Designing a minibinder against a Rhodohalobacter DUF3347 protein

The target was a DUF3347 domain-containing protein from Rhodohalobacter.

Target sequence: MKNLIITSISTLVIAALFMQPSIAQDHAGHHDESEKVEQFNDVPEEFQASFTEVFEAYITGKDALLESDLEASITSFEEFINKLEAIGEHGLSGDGHMAWMESYSKLERHVSTLTAANNMDEARIAFQHLSVEITEAVKTFGINGVVYHQYCPMANDNDGAVWLSSREEVQNPYSPETMPGCGQVIERIES

Starting minibinder: PPRLTPEEREARFRVYAAELRAIFLAGMRRARARGPVPGYTDDDIVEAWEEFEPSLKEAFLARNP

Predicted complex (target, then binder):
């Protein structure tokens, strides 16, 4: 029940989030953002379409990591940056704009680290950090389509790592040549 | 040095897979304890390995013809 409710509530909370205060439970002097689970239902369709283009660039970059192609990865994540910068701030207002400013800052920081990578190991480390942040952004703002949140416990020297895919089939971008099938869908995200 | 028979390659895979299986199960148990998969049972974890192993074998044999 709790696991189904959490998964269903993520879908239902997206649908029902329009009636809940978007951040409101943070007390003065506290820095604990772990209680913030905001799902905005008033995200403009044009914003979601633009953010979907950012997600598509993420997928193209992930596919280049599957091929262990550093140059293609960097090119794809440079396009991610271009698409991210093209999203107009005027598509959101109020708490949505503030949440986007935070997501934008985190996405930009990690993707910039990725595009500065000198080798595949550095790129994949930065990709894991980017993957954590884009997961939160996809859950907060939504994209067009279904997203599969995937996890391999042996990724990045057995620290474990996540990624997003538009396909349920597991293709591990961290160790594609030795452990291509290492991964589990841990969450299905729909808007 | 001699070419491995199919049986010798299979035996090498089983040793390799046993080592990785132990690491995988431990990692899934940590993920259950801390997230991101807190709802997984021990059976779910073993099933996840069984779903993964065929692709691990394919990749192993491709590198060790």
């Amino acid at each position: 029940m709790k696991n189904l409710i959490i998964t269903s509530i993520s879908t239902l909370v997206i649908a029902a989030l329009f009636m809940q205060p978007s951040i409101a439970q943070d007390h003065a002097g506290h820095h604990d953002e772990s209680e913030k689970v905001e799902q905005f239902n008033d995200v403009p369709e044009e914003f979601q379409a633009s953010f979907t283009e950012v997600f598509e660039a993420y997928i193209t970059g992930k596919d280049a990591l599957l091929e262990s192609d550093l140059e293609a990865s960097i090119t794809s994540f440079e396009e991610f940056i271009n698409k991210l910068e093209a999203i107009g701030e005027h598509g959101l207002s109020g708490d949505g704009h503030m949440a986007w400013m935070e997501s934008y800052s985190k996405l930009e920081r990690h993707v910039s680290t990725l595009t500065a990578a000198n080798n595949m190991d550095e790129a994949r480390i930065a990709f894991q950090h980017l993957s954590v942040e884009i997961t939160e952004a996809v859950k907060t703002f939504g994209i067009n389509g279904v997203v599969y949140h995937q996890y391999c416990p042996m990724a990045n020297d057995n620290d474990g790592a996540v990624w997003l895919s538009s396909r349920e089939e597991v293709q591990n971008p961290y160790s594609p040549e030795t452990m291509p099938g290492c991964g589990q869908v841990i969450e299905r995200i729909e808007s | 040095p001699p070419r491995l028979t199919p049986e010798e390659r299979e035996a090498r895979f089983r040793v390799y897979a046993a080592e990785l299986r132990a690491i995988f199960l431990a990692g899934m148990r940590r993920a259950r304890a801390r997230g991101p998969v807190p709802g997984y049972t021990d059976d779910d974890i073993v099933e996840a390995w069984e779903e993964f192993e065929p692709s691990l074998k394919e990749a192993f044999l491709a590198r060790n013809p």

All structures and outcomes here are computational, so each verdict reflects a predicted interface rather than a laboratory measurement.

The first candidate made the changes Tyr40→Asn/Ala48→Phe/Phe52→Thr in the binder, and predicted binding was greatly reduced. No reliable placement on the target emerged. Phe52, on the binder's second helix, had rested against target Met154, Met179, Gly181 and Cys182, while Ala48 met target Gln184 and loop residue Tyr40 only grazed the target. Replacing a broad aromatic ring with small, polar threonine plausibly gave up nonpolar packing, although the three changes could not be separated.

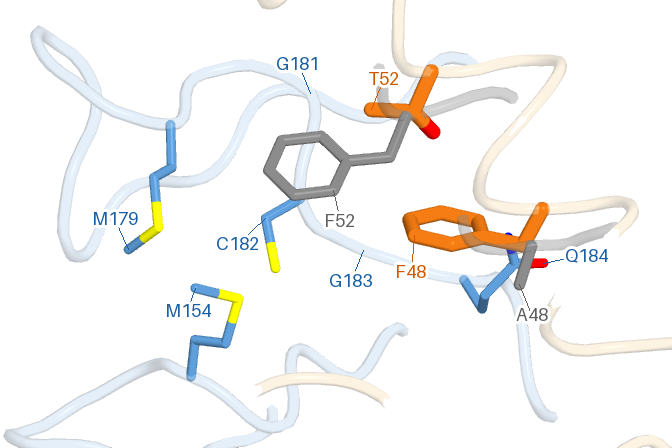
Phe52→Thr and Ala48→Phe laid onto the earlier pose near target Met154, Met179 and Gln184, with old side chains gray, new ones orange and target residues blue. Dashes in these pictures mark polar contacts in a single prediction; the text goes by what most predictions agree on, which may be fewer bonds.

Ala48→Phe alone was predicted to bind better than the starting design. Both side chains lay against target Gln184, but the ring offered more surface than a methyl group. The binder also shifted, bringing its loop residue Pro38 onto target Ile186, and either effect may have helped. This candidate became the template, the best design so far and the basis for further changes.

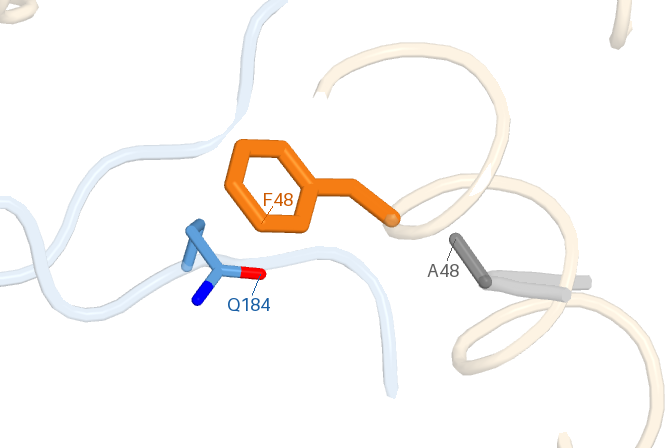
Ala48→Phe beside target Gln184.

Arg30→Leu/Phe48→Leu/Phe52→Thr was strongly disfavored by the calculation, which found no convincing bound arrangement. Arg30, on the binder's first helix, had donated a hydrogen bond to the backbone of target Asn158, something a leucine side chain cannot do. Both aromatic rings facing the target from the second helix were also gone. Threonine at 52 was again a suspect, though again it was not tested alone.

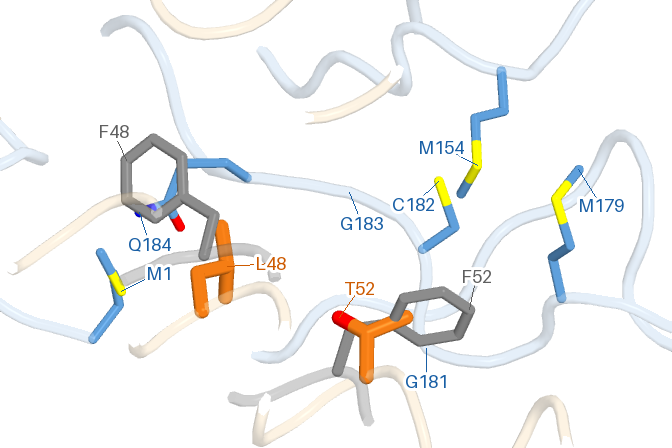
Phe52→Thr and Phe48→Leu with target Met154, Met179, Gly181, Cys182 and Gln184.

With Phe48→Asp/Glu51→Leu/Arg63→Lys, all on the second helix, predicted binding fell sharply and the binder had no dependable pose. Aspartate put a charge where a ring had covered target Gln184, and burying a carboxylate is generally costly. Glu51 had only brushed that glutamine, whereas Arg63 had hydrogen-bonded to the backbone of target Glu177 and leaned on Thr178. The share of each change remained unknown.

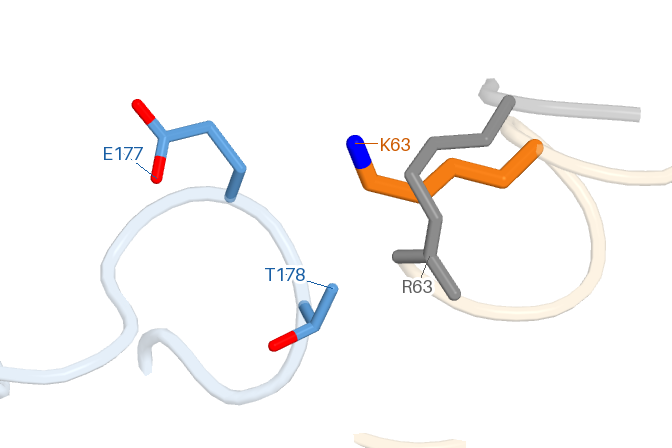
Arg63→Lys near target Glu177 and Thr178.

The single change Phe52→Arg was computed to be highly unfavorable. Arginine kept contact with target Gly181 and formed hydrogen bonds to Gln184 and the Gly183 backbone, but it left Met154, Met179 and Cys182. As the binder moved, its Phe24 also lost target Met154 and its Arg30 released Asn158. The new polar bonds apparently could not make up for the packing lost on this sulfur-rich, nonpolar patch.

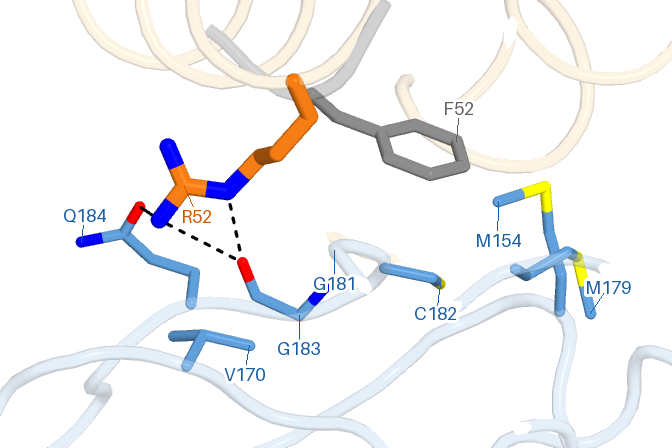
Phe52→Arg among target Met154, Met179, Gly181, Gly183 and Gln184.

Gly35→Leu/Pro38→Met/Asp44→Val was predicted to bind much worse, with no trustworthy complex to inspect. Of the original residues, only Pro38 had a steady target partner, Ile186. Gly35 shared its loop, and Asp44 lay on the second helix. Glycine permits unusual backbone angles and proline restricts them, so replacing both may have disturbed the loop between the helices.

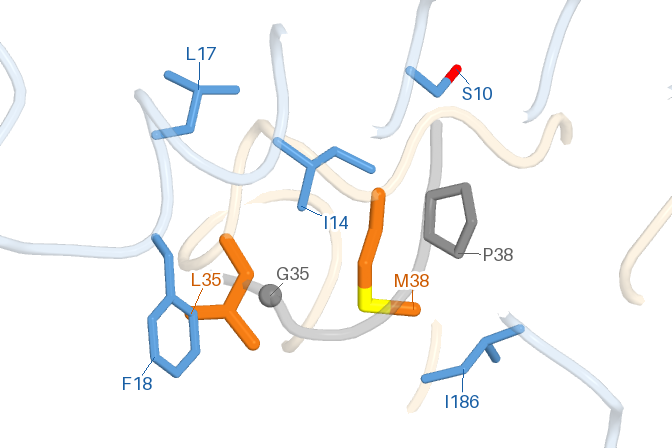
Pro38→Met and Gly35→Leu laid onto the earlier pose, with target Ile186, Ile14, Leu17 and Phe18.

Predicted binding was also greatly reduced by Val37→Ile/Glu47→Asp/Phe48→Tyr. Tyrosine hydrogen-bonded to the backbone of target Gly183 and Gln184, while position 47 stayed clear of the target. In the binder's loop, residue 37 moved from target Tyr151 to Ile186, Pro36 lost both of those partners, and Pro38 lost Ile186. The loop's lost packing may have outweighed the added hydrogen bonds.

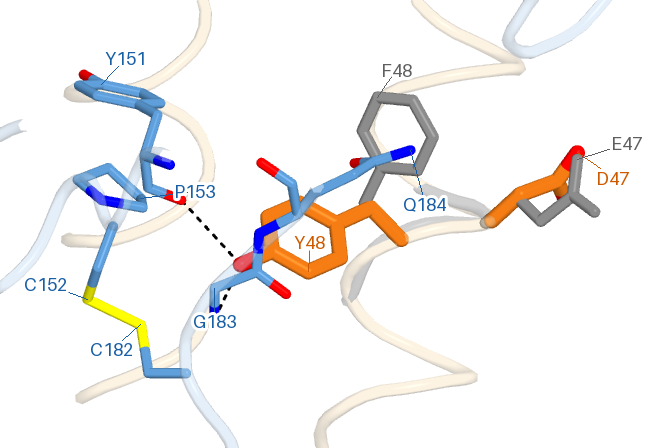
Phe48→Tyr and Glu47→Asp near target Tyr151, Gly183 and Gln184, with the old binder laid onto the new pose.

Phe52→Met was strongly disfavored. Methionine still reached target Met154, Gly181 and Cys182, but no longer Met179, which binder Leu56 touched instead. In the shifted pose, binder Arg30 lost its bond to target Asn158, and binder Val37 left Tyr151. Being nonpolar was evidently not enough at position 52, perhaps because a slender, flexible side chain fitted the patch less well.

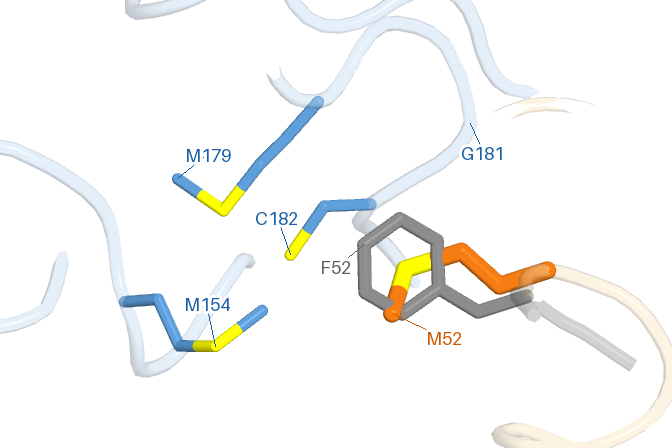
Phe52→Met against target Met154, Met179, Gly181 and Cys182.

Ile23→Val/Arg30→Lys/Arg34→Leu, all on the first helix, reduced predicted binding. Valine kept isoleucine's partners, target Met154 and Asn158, with one carbon fewer. Lysine did not reproduce arginine's hydrogen bond to the Asn158 backbone, and position 34 had no lasting contact before or after. Binder Pro36 also slipped off target Tyr151 and Ile186, so several modest losses may have added up.

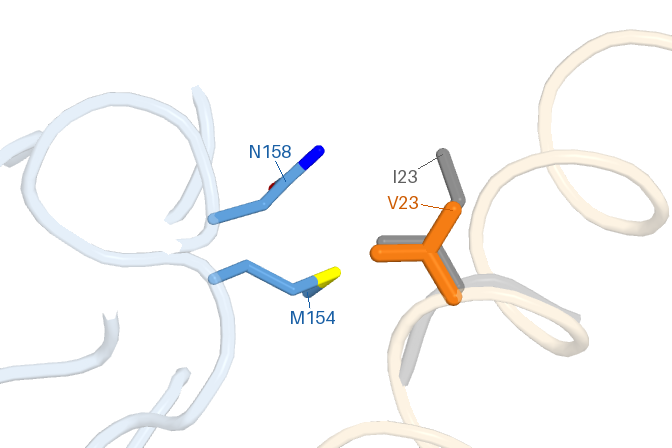
Ile23→Val beside target Met154 and Asn158.

For Leu20→Gln/Phe48→Ala/Lys57→Arg, predicted binding was improved. Leu20, on the first helix, had only skimmed target Met154 in the template, whereas glutamine lay against both Met154 and Met179. Its longer reach may have suited the rim of this patch, where the amide could stay near water. The restored Ala48 still met target Gln184, and position 57 on the second helix remained out of contact.

The binder also resettled. Its Tyr40 gained a hydrogen bond to target Gln184, while its Met28 and Val37 left Tyr151 and its Pro36 left Ile186. No single change could be credited, but the ring at 48 was dispensable in this setting. This candidate became the new template.

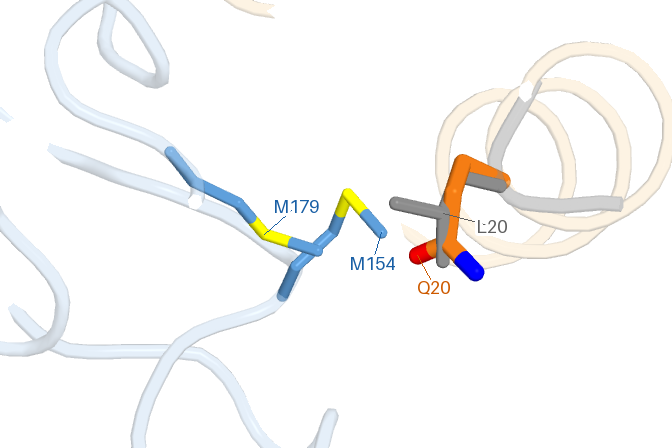
Leu20→Gln beside target Met154 and Met179.

The calculation strongly disfavored Arg34→Lys/Ser55→Arg/Ala59→Leu. Ser55, on the second helix, had hydrogen-bonded to the backbone of target Gly181, but arginine merely rested on Pro180. Leu59 touched target Thr178 and Pro180 as alanine had, and position 34 still had no partner. The two larger side chains may have crowded this target loop, consistent with a shift that broke the hydrogen bonds of binder Arg30 and Tyr40.

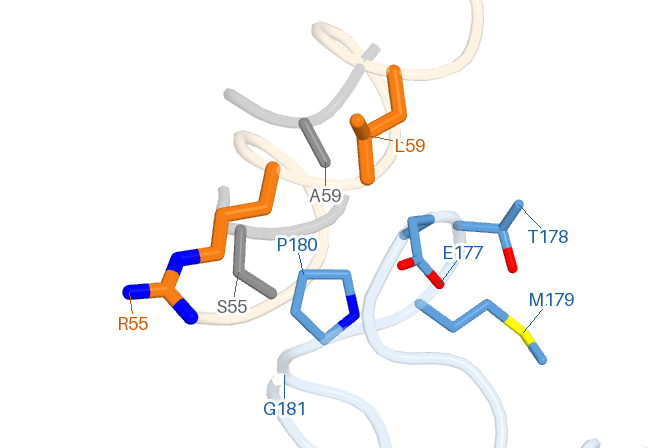
Ala59→Leu and Ser55→Arg along target Thr178, Pro180 and Gly181.

Met28→Asp/Asp44→Glu/Arg63→Gln was predicted to bind far worse than the template. On the first helix, Asp28 kept methionine's contact with target Pro153 and added a hydrogen bond to Tyr151, while binder Arg30 gained a salt bridge to target Asp159. However, Gln63 lost hold of target Glu177 and Thr178, binder Phe24 left Cys182, and binder Ala48 left Gln184. Position 44 stayed away from the target. Polar gains again seemed a poor trade for packing.

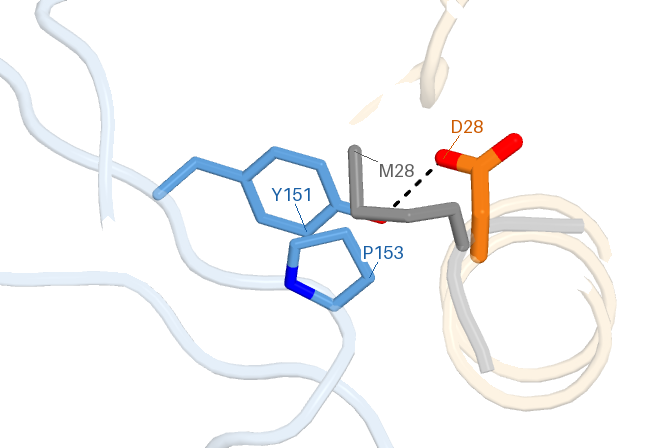
Met28→Asp near target Tyr151 and Pro153, with the old binder laid onto the new pose.

Gly27→Leu/Tyr40→His/Glu51→Gln caused a large drop in predicted binding. Gly27, on the first helix, had grazed target Tyr151 and Pro153, whereas leucine pressed on Pro153, Met154 and Asn158, and binder Ile23 lost Asn158. His40 preserved the hydrogen bond to target Gln184, while Gln51 gave up a marginal contact with it. The contacts did not clearly explain so large a drop, though glycine may have let the helix lie closer.

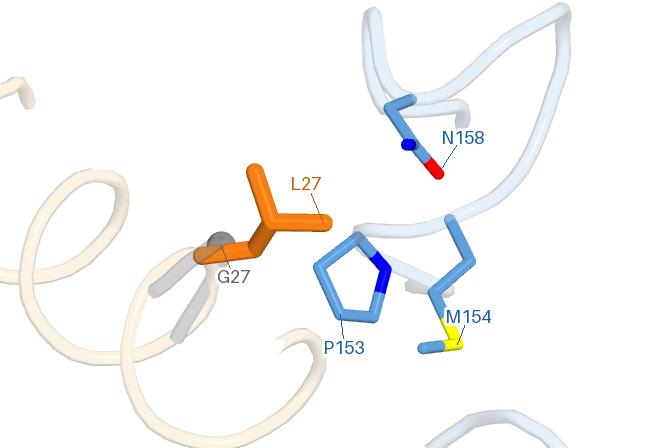
Gly27→Leu facing target Pro153, Met154 and Asn158.

Phe52→Ile left predicted binding essentially unchanged, and the template was kept. Isoleucine lost target Met154 but retained Met179, Gly181 and Cys182. Binder Met28 picked up target Tyr151 and Gln184, possibly offsetting losses that included the Arg30 hydrogen bond. An aromatic ring was therefore not essential here. Unlike arginine and methionine, isoleucine stayed on Met179, which may matter, although those two were tested on an earlier template.

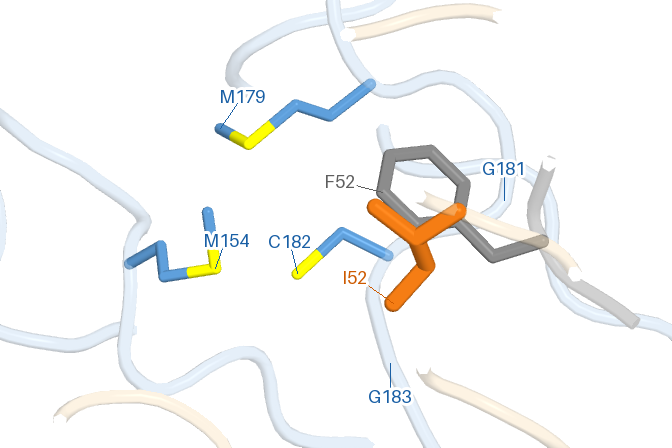
Phe52→Ile against target Met154, Met179, Gly181 and Cys182.

The calculation was about indifferent to Arg63→Leu, which was not carried forward. Leucine could not hydrogen-bond to the backbone of target Glu177, but it still rested on Thr178. This suggested that the bond added little and that a nonpolar contact could suffice at the end of the second helix.

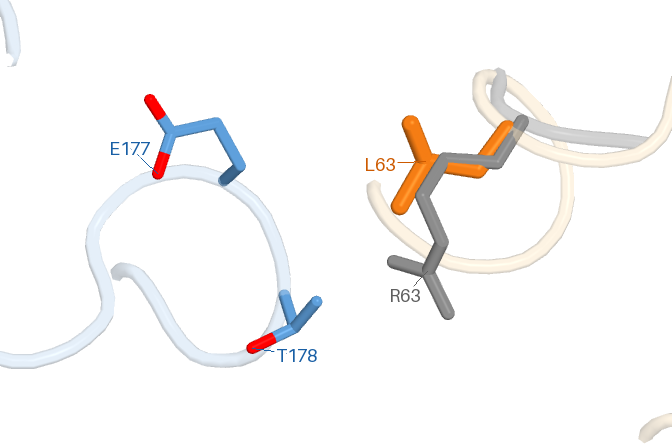
Arg63→Leu near target Glu177 and Thr178, with the old binder laid onto the new pose.

Arg34→Phe was predicted to bind about as well as the template and was not adopted. Neither side chain engaged the target steadily, so the ring apparently had no surface to cover. Binder Pro36 regained target Ile186 without a clear benefit.

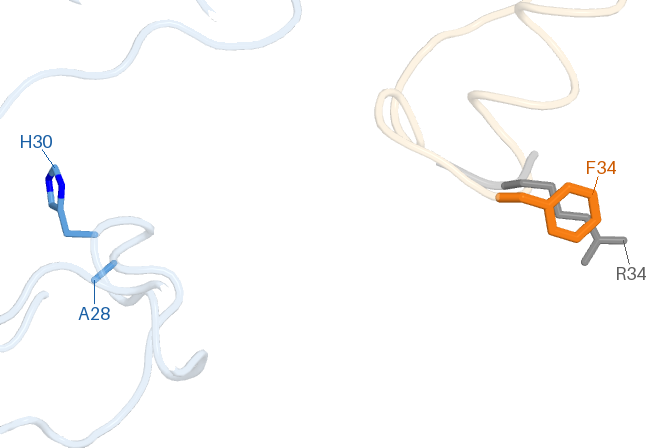
Arg34→Phe with target Ala28 and His30.

With Glu47→Gln, predicted binding stayed about level, and the template again stood. This second-helix position had no steady target partner in either form, which probably explained why removing its charge mattered so little.

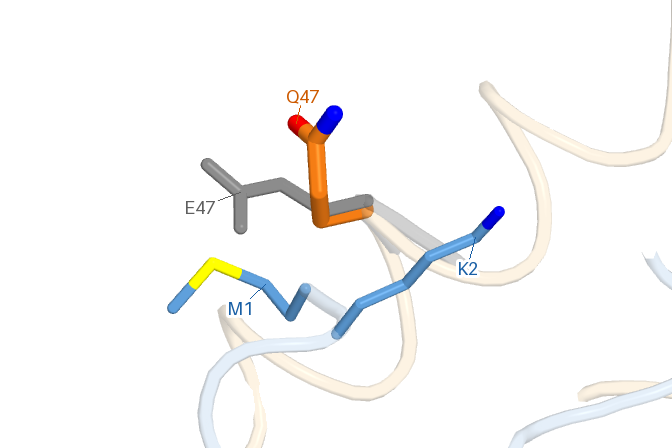
Glu47→Gln with target Met1 and Lys2.

Arg30→Lys/Gly39→Pro/Asp44→Asn was computed to be unfavorable. Lysine formed a salt bridge with target Asp159 in place of arginine's bond to the Asn158 backbone. Positions 39 and 44 stayed out of contact, yet binder Pro38 gained target Ile186 and binder Tyr40 lost its hydrogen bond to Gln184. Proline may have reshaped the loop next to Tyr40, although its effect was not isolated.

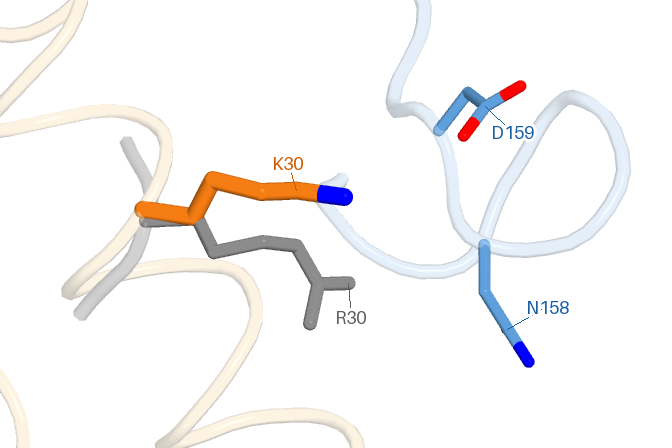
Arg30→Lys near target Asn158 and Asp159.

The best design overall was the template produced by Leu20→Gln/Phe48→Ala/Lys57→Arg. Because position 48 had returned to alanine, it differed from the start only by Leu20→Gln/Lys57→Arg. It was predicted to bind far better than the starting design, with a confidently modelled interface.

Final sequence: PPRLTPEEREARFRVYAAEQRAIFLAGMRRARARGPVPGYTDDDIVEAWEEFEPSLREAFLARNP

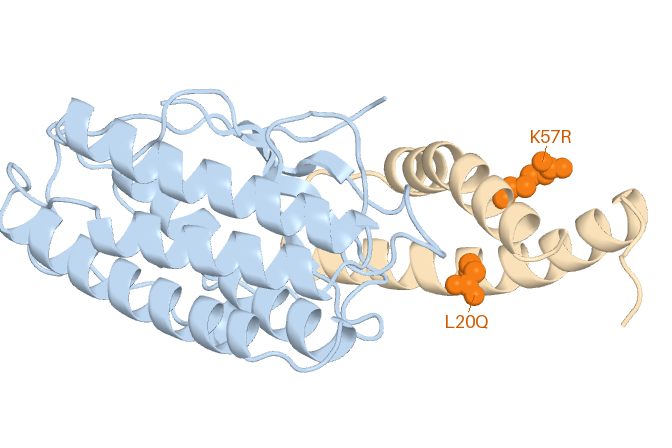
The final complex, with the target pale blue, the binder pale orange and the side chains that differ from the start shown as orange spheres.

Against this target, the predictions favor well-fitted nonpolar packing on the patch formed by Pro153, Met154, Met179, Gly181 and Cys182. Binder Ile23, Phe24, Met28 and Phe52 supplied it, with isoleucine tolerated at 52. Gln20 reached both target methionines from the rim, though its benefit was never separated from that of Arg57. Small residues at binder positions 27, 55 and 59 appeared to suit the close approach, with Ser55 bonding to the target backbone.

Around that core, the favored design placed binder Ala31, Pro36 and Val37 on target Tyr151 and Ile186, and kept hydrogen bonds from binder Arg30 to target Asn158 and from binder Tyr40 to target Gln184. Position 48 accepted alanine or phenylalanine depending on its surroundings, position 63 accepted arginine or leucine, and positions 34 and 47 tolerated their single changes. The predictions argue against arginine or methionine at 52 and, less firmly because the changes came in groups, against threonine there, lysine at 30, aspartate at 28 or 48, bulk at 27, 55 or 59, and altering the loop's glycines and proline. New hydrogen bonds and salt bridges were not favored when they came at the expense of nonpolar packing.